Designing a minibinder against a HIT domain-containing protein

The target is a HIT domain-containing protein from Candidatus Vogelbacteria.

Target sequence: MHVNINHGRPGQYEKLLGQIKNDGVCPFCQKNLPKYHKPPILKENGGWLVTINQNPYSGSKYHFLIIHKRHIENIKQIKTSEWSDLKKIIDWTTKKFAIPGGSFLLRFGDTEYTGASVTHLHCHIISGIKRNTNKKTISARVGYKK

Starting binder sequence: MPAAERRLDELNEEQKEAALEAYAEWLADLISKSDIPYQYVEELARGFLSPEDARRVLERMRRLRA

Backbone model:
Amino acid sequence: MHVNINHGRPGQYEKLLGQIKNDGVCPFCQKNLPKYHKPPILKENGGWLVTINQNPYSGSKYHFLIIHKRHIENIKQIKTSEWSDLKKIIDWTTKKFAIPGGSFLLRFGDTEYTGASVTHLHCHIISGIKRNTNKKTISARVGYKK
Amino acid sequence: MPAAERRLDELNEEQKEAALEAYAEWLADLISKSDIPYQYVEELARGFLSPEDARRVLERMRRLRA
């Protein structure tokens, strides 16, 4: 199962995930990505590509996806050389968009533990605004608790 | 389904026009379905498009929202 509908955010994400589930494919594999993903591929480096998340977390100013070109699902499947390539694409992204601060998130492995909607390994770069008096934050699921 | 193009500089003129239209549609949809400020969308577009292409895409996006 490449997409877990129970892990998706409600609303617009629900429609996209339903379409992908009906098609029975991995939406992040390179042959399928153009079918479901409208934003451009911004950069490729080694085994990675970076694009814009068309379903950003609420409140984010920027939300990028860095997708591994191979269909891998666990962090241990990332080759040592691919970590250096990942650093380069992160550096490129943060410089290109002048991101003064943000969060890097990589959920890996069994999605019953992580809550990720897509099993194909991918990373997030998420950035909002400078802290203000409202102190409102961007939320992301990282796991399940009792 | 429209293909996500790898890079605009790899496209012929017809493919580029299709890509810019797809970006305008995506950005219009993004604004309609989220609380993202218009200025953030403008900054995003200028981050991956030339100044001329960004103006074209943002103008089309606004017309789609009208």

Every structure and outcome here is computed rather than measured, and each effect is judged at the predicted interface.

1. Changing the binder's Arg6 to Gln, Leu30 to Ile, Lys33 to Tyr and Gly47 to Pro produces far looser predicted binding than the starting design. Leu30 and Lys33, in the first helix, originally rest against target Pro56 and Gln12, while Arg6 and Gly47 only graze the target. The mutant cannot be placed reliably. Proline may disrupt the second helix, but no substitution can be singled out.

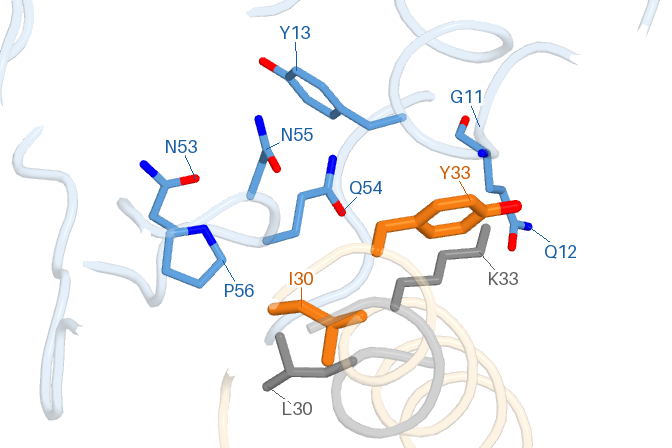
Binder Lys33 to Tyr and Leu30 to Ile near target Gln12 and Pro56, with old side chains gray, new ones orange and target residues blue. Throughout, dashed lines are the polar contacts of just the one model drawn; the description keeps to bonds found in a majority of the models.

2. Following Lys33 to Ile alone, the target is predicted to be bound worse than by the starting design. Isoleucine still meets target Gln12, but the binder shifts and picks up other contacts, including a salt bridge from its Glu25 to target Lys38. These gains don't explain the decline.

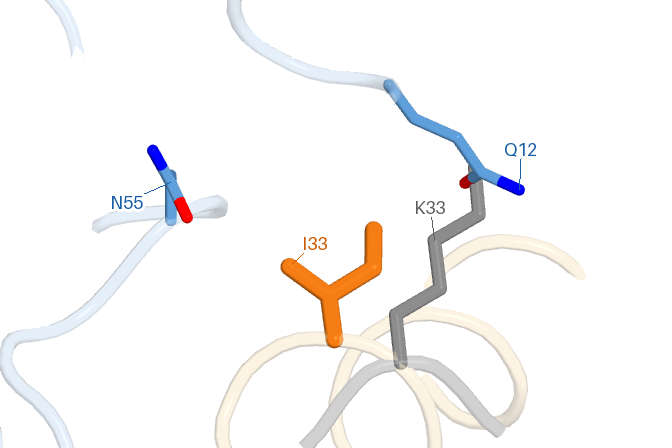
Binder Lys33 to Ile beside target Gln12 and Asn55.

3. In the mutant with Met1 to Asp, Tyr23 to Phe and Leu44 to Val, predicted binding is greatly diminished. Beforehand, Met1 has no lasting contact, Tyr23 lies against target Pro40, and Leu44, in the second helix, meets target Ile52 and Tyr62. Afterwards no dependable complex emerges. Valine may be too short for that hydrophobic patch, though it isn't tested alone.

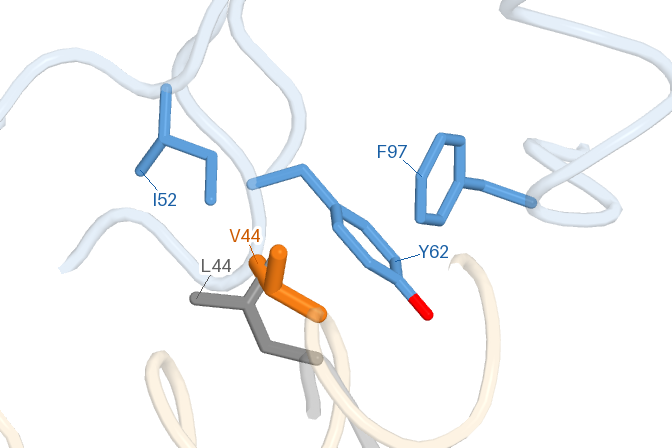
Binder Leu44 to Val near target Ile52, Tyr62 and Phe97.

4. Following Leu30 to Asp, this binder is expected to bind much more weakly. Leucine covers the nonpolar ring of target Pro56, and with aspartate the binder finds no convincing position. The likely reason is that a carboxylate gives up water there without gaining a partner. We still hold the starting design.

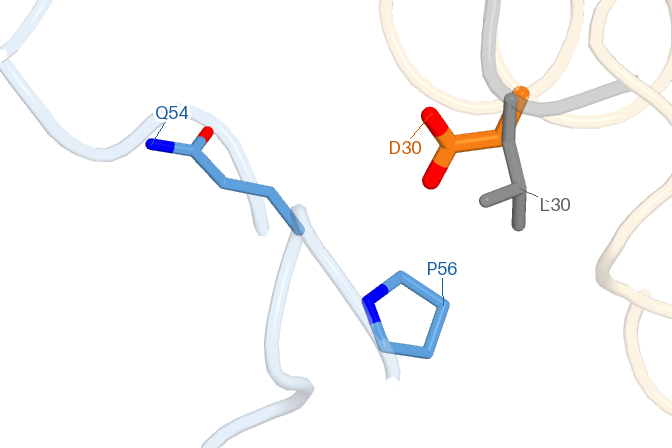
Binder Leu30 to Asp near target Gln54 and Pro56.

5. Glu5 to Asn, in the binder's N-terminal loop, makes it bind better in the prediction. Glutamate only brushes target Ile41. Asparagine settles against target Leu33, Pro34 and His37 and hydrogen-bonds to the His37 backbone, while binder Arg7 gains a salt bridge with target Glu44. A shorter, neutral side chain seems to let the loop lie closer. This becomes the best design so far.

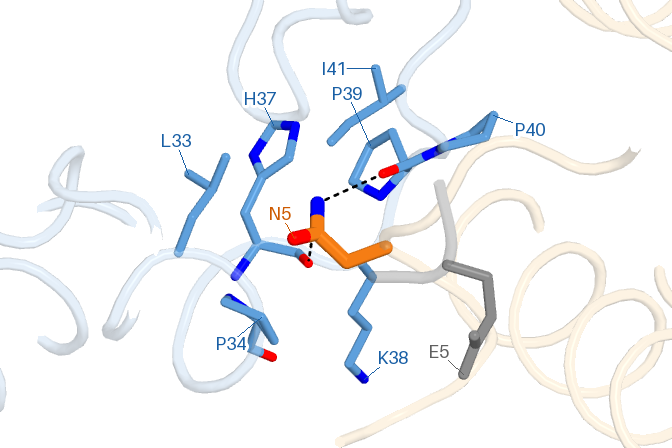
Binder Glu5 to Asn among target Leu33, Pro34, His37 and Ile41.

6. Asn5 to Gln, Arg7 to Glu, Glu10 to Ser and Lys33 to Asn together produce looser predicted binding than the best design so far. Binder positions 5 and 7 lose their hold, including the salt bridge to target Glu44. Ser10 removes a negative charge near that glutamate, Asn33 hydrogen-bonds to target Gln12, and the binder's first residues make new contacts, but these apparently don't compensate.

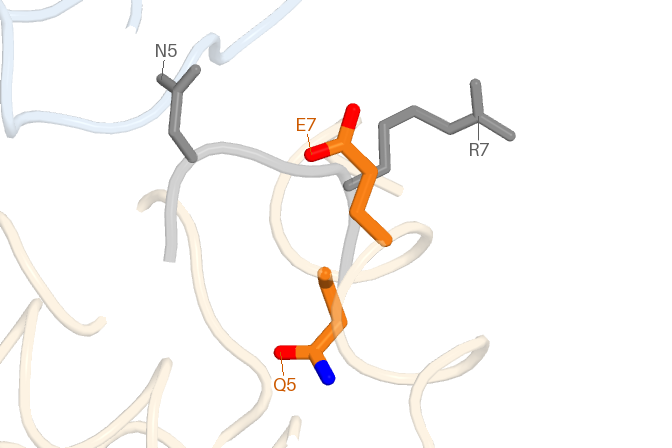
Binder Asn5 to Gln and Arg7 to Glu, with the old binder overlaid on the new pose and no target residue near enough to draw.

7. Following Leu11 to Met, the target is predicted to be bound about as well as by the best design so far. Neither side chain at this loop position keeps contact with the target, so a swap between similar hydrophobic residues plausibly matters little. Binder Asn5 gains a backbone hydrogen bond with target Ile41, but we keep leucine.

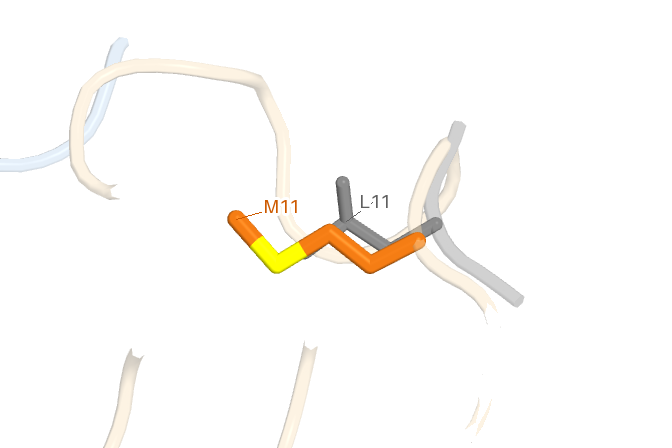
Binder Leu11 to Met, with no target residue near enough to draw.

8. In the mutant with Lys16 to Arg, Ala22 to Arg, Ser32 to Asp and Ile36 to Tyr, predicted binding is enhanced. None of the old residues engages the target steadily, and neither do Arg16 and Asp32. Arg22, however, reaches target Lys38. Tyr36, in the loop after the first helix, lies against target Pro56 and Lys61 and hydrogen-bonds to the Lys61 backbone. The added reach probably outweighs binder Tyr40 leaving target Ile129. We carry all four substitutions forward.

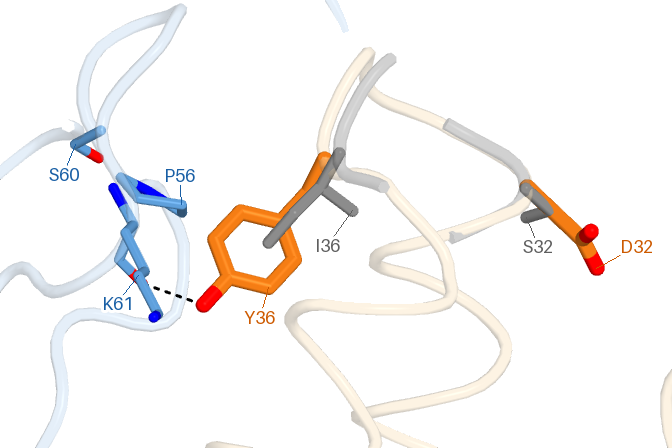
Binder Ile36 to Tyr and Ser32 to Asp, with target Pro56, Ser60 and Lys61.

9. Following Asn5 to Leu, Arg7 to Val and Tyr36 to Trp, this binder is expected to bind about as strongly as before. Leu5 loses asparagine's hydrogen bonds but touches target Gln30 and Pro34. Val7 meets target Glu44 without a salt bridge. Trp36 still covers target Pro56 and Lys61, now bonding to the Ser60 backbone. Binder Leu8 and Glu25 add contacts, so gains and losses may cancel. We don't adopt this mutant.

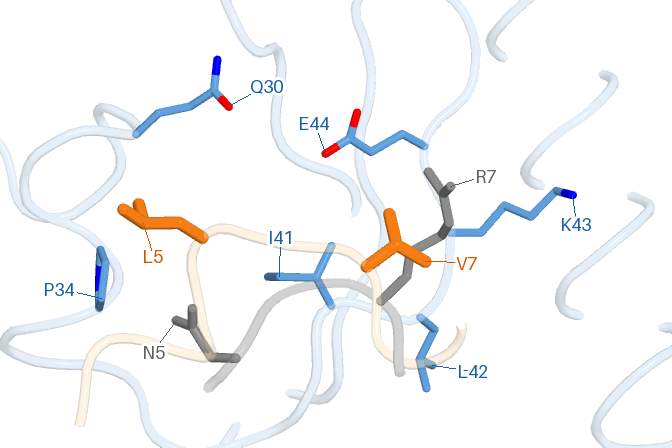
Binder Asn5 to Leu and Arg7 to Val near target Gln30, Pro34 and Glu44, with the old binder overlaid on the new pose.

10. Asn5 to Ala, Lys33 to Ile and Ser34 to His make the binder a better one in the prediction. Ala5 nestles against target Leu33, Pro34 and His37, its backbone hydrogen-bonding to that of Pro39. Ile33 rests on target Gln12, which lysine only skims in this background. Where Ser34 has no steady partner, His34 contacts target Asn55 and Pro56 and hydrogen-bonds to Asn55 and the Gln54 backbone. Binder Glu25 also pairs with target Lys38. Ile33 is unfavorable alone in mutant 2, so it may be a passenger, but all three substitutions enter the best design so far.

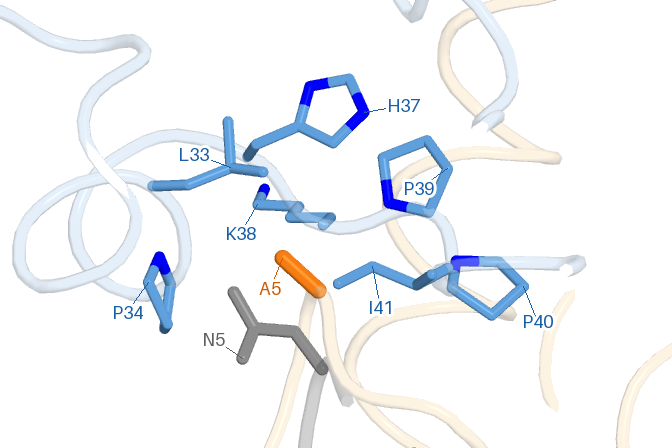
Binder Asn5 to Ala among target Leu33, Pro34, His37 and Pro39.

11. Glu10 to Asp produces looser predicted binding than the best design so far. Binder Glu10 sits near target Glu44, so withdrawing that like charge might seem helpful. Aspartate does stay clear, but binder Met1, Ala4 and Ala5 lose contacts with target Lys35, Lys38 and His37. The cost may lie in the loop's shape.

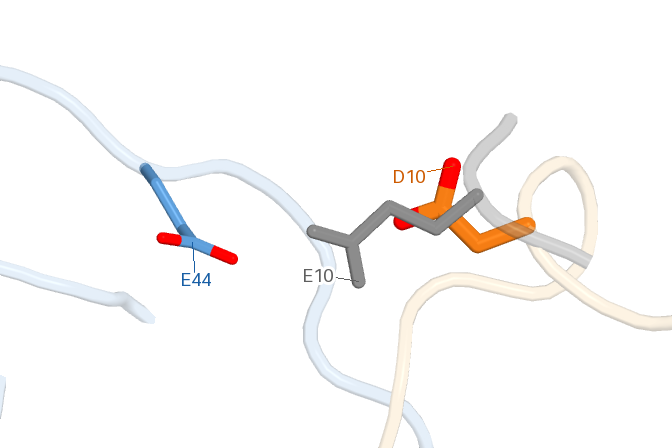
Binder Glu10 to Asp near target Glu44.

12. Following Arg7 to Glu, the target is predicted to be bound worse than by the best design so far. Arginine lies along target Ile41 and forms a salt bridge with Glu44. Glutamate instead brings negative charges together, and the binder's N-terminal contacts loosen. Since neutral valine is tolerated within mutant 9, repulsion may matter more than the missing bridge.

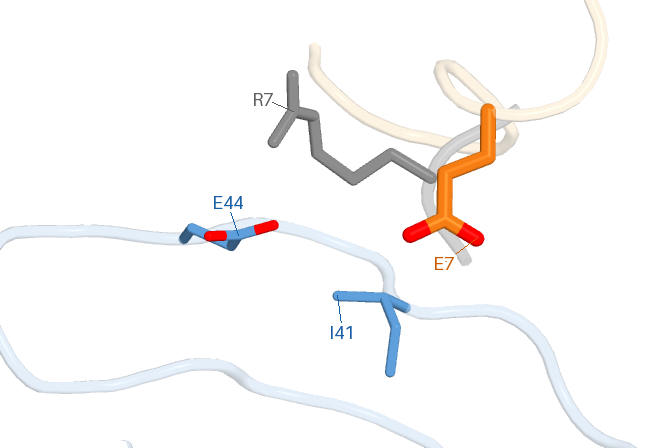
Binder Arg7 to Glu beside target Ile41 and Glu44.

13. In the mutant with Ala4 to Arg, Arg7 to Lys, Arg22 to Met and Tyr23 to Arg, predicted binding is greatly diminished. Arg4 takes over the salt bridge to target Glu44, while Lys7 disengages. Met22 still meets target Lys38, but Arg23 touches only Pro40 of the target's Pro39 and Pro40 pair. The binder shifts, and its Ala5 leaves target Leu33 and Pro34. Relocating the bridge apparently cannot offset the rearrangement.

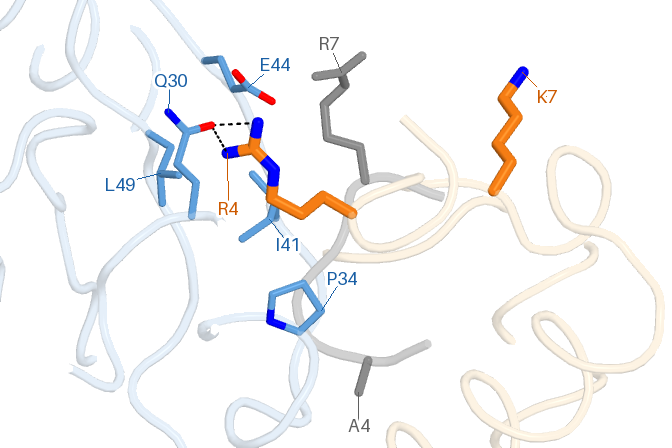
Binder Ala4 to Arg and Arg7 to Lys near target Gln30, Ile41 and Glu44, with the old binder overlaid on the new pose.

14. Following Ala3 to Lys, Gly47 to Lys and Val57 to Ile, this binder is expected to bind more weakly. Positions 3 and 57 have no steady contact before or after. Gly47 only grazes target Lys96 and Phe97, whereas Lys47 hydrogen-bonds through its backbone to Lys96 and leans on Phe97. The binder moves and sheds N-terminal contacts, perhaps to accommodate the added bulk.

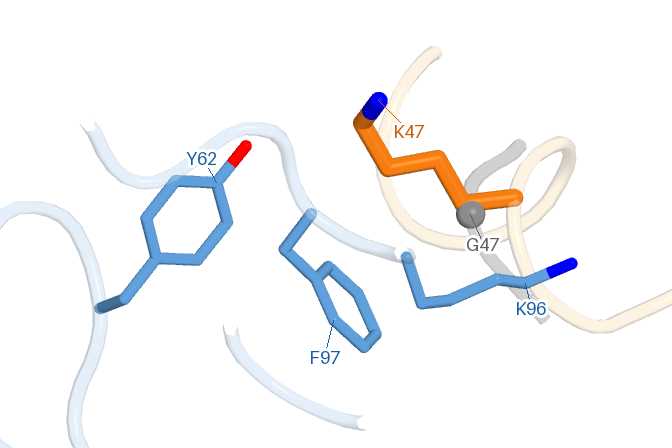
Binder Gly47 to Lys near target Tyr62, Lys96 and Phe97.

15. Leu44 to Phe makes the binder bind far worse in the prediction. Leucine touches both Ile52 and Tyr62 of the target, but phenylalanine keeps only Tyr62, and contacts in the binder's N-terminal loop are lost too. Both side chains are hydrophobic, so shape is the likely problem.

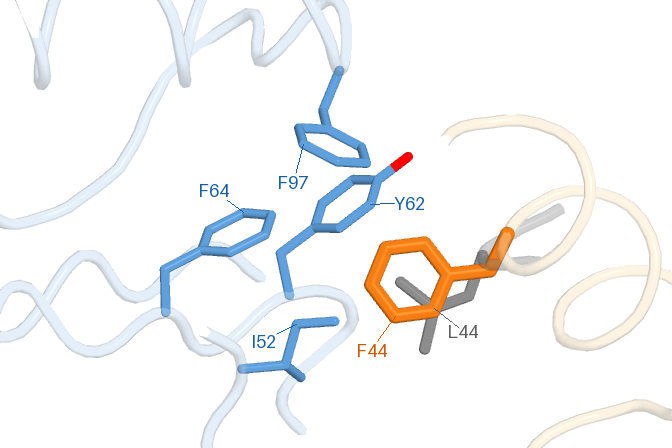
Binder Leu44 to Phe among target Ile52, Tyr62, Phe64 and Phe97.

16. Arg7 to Asn, Tyr23 to Phe and Gly47 to Arg produce far looser predicted binding than the best design so far. Asn7 trades the salt bridge for a contact with target Leu42. Phe23 keeps target Pro40 but exchanges Pro39 for Ile52, and Arg47 reaches target Lys61 and Tyr62. The binder shifts and loses N-terminal contacts, and we can't separate the causes.

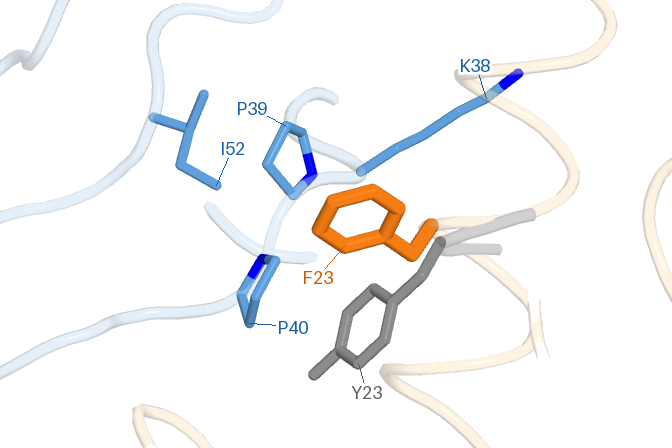
Binder Tyr23 to Phe near target Pro39, Pro40 and Ile52.

17. Following Ala5 to Gln, the target is predicted to be bound worse than by the best design so far. Glutamine keeps none of alanine's contacts, and neighboring binder Arg6 loses its backbone hydrogen bond with target Ile41. As with the original glutamate, a long polar side chain seems to keep this loop from seating.

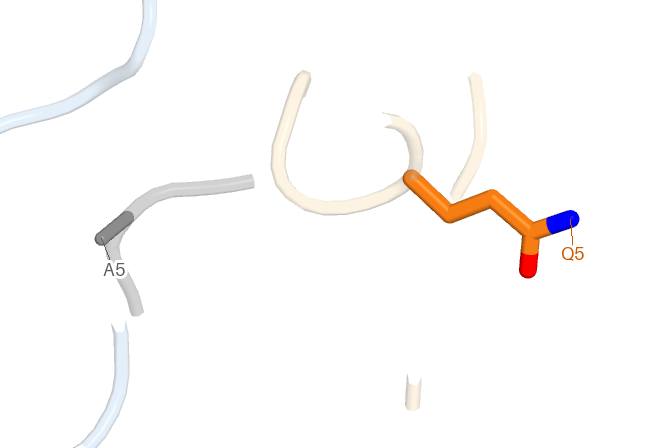
Binder Ala5 to Gln, with the old binder overlaid on the new pose and no target residue near enough to draw.

18. In the Leu44 to Trp mutant, predicted binding is greatly diminished. Tryptophan still touches target Ile52 and Tyr62, yet binder Ala5 loses its backbone bond to target Pro39, and binder Arg7 no longer lies against target Glu44. As with phenylalanine, a bulky ring may disturb the fit well beyond its own site.

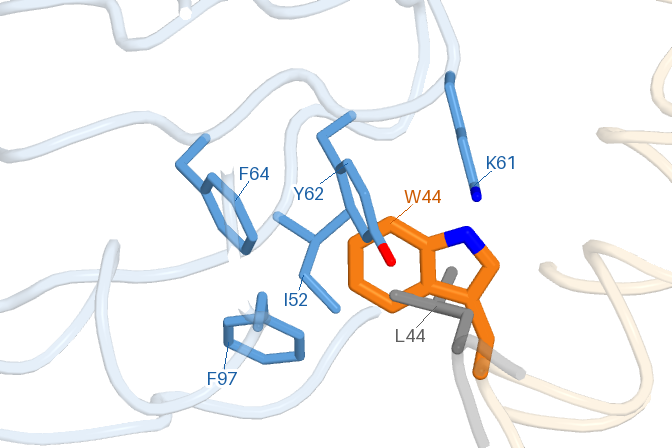
Binder Leu44 to Trp among target Ile52, Tyr62 and Phe97.

The best design overall is mutant 10, with a confidently modelled interface and far better predicted binding than the start. It carries Glu5 to Ala, Lys16 to Arg, Ala22 to Arg, Ser32 to Asp, Lys33 to Ile, Ser34 to His and Ile36 to Tyr.

Final binder sequence: MPAAARRLDELNEEQREAALERYAEWLADLIDIHDYPYQYVEELARGFLSPEDARRVLERMRRLRA

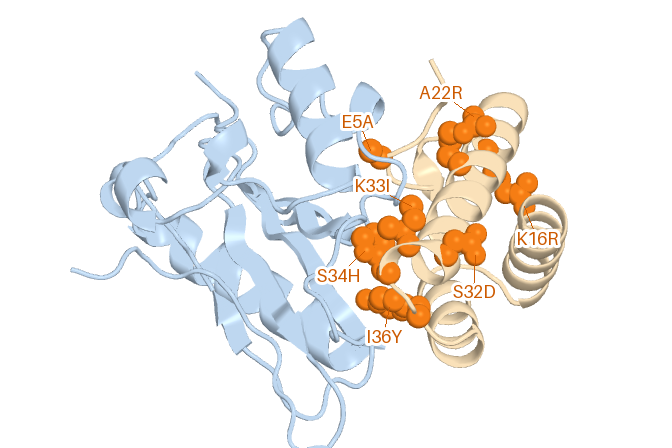
The final complex, with the target pale blue, the binder pale orange and side chains that differ from the start as orange spheres.

So what does this target want? The predictions favor a hydrophobic center, with binder Leu30 on target Pro56 and binder Leu44 on target Ile52 and Tyr62. Binder Tyr23, Trp26 and Phe48 extend it across target Pro39, Pro40, Leu42 and Ile52, though the latter two binder residues are never varied.

At the edge, the predictions favor rings that can also hydrogen-bond, such as binder His34 and Tyr36 along the target loop from Gln54 to Lys61, although both arrive with other substitutions. The N-terminal loop does best with a small, neutral residue at position 5 and arginine at 7, facing target Glu44. Binder Glu25 and Glu43 complement target Lys38 and Lys61.

In the binder, the predictions argue against aspartate at 30 or 10, aromatic rings at 44, glutamate at 7 and long polar side chains at 5. Replacing Gly47 also calls for caution, since every mutant that does so fares worse, though none tests it alone.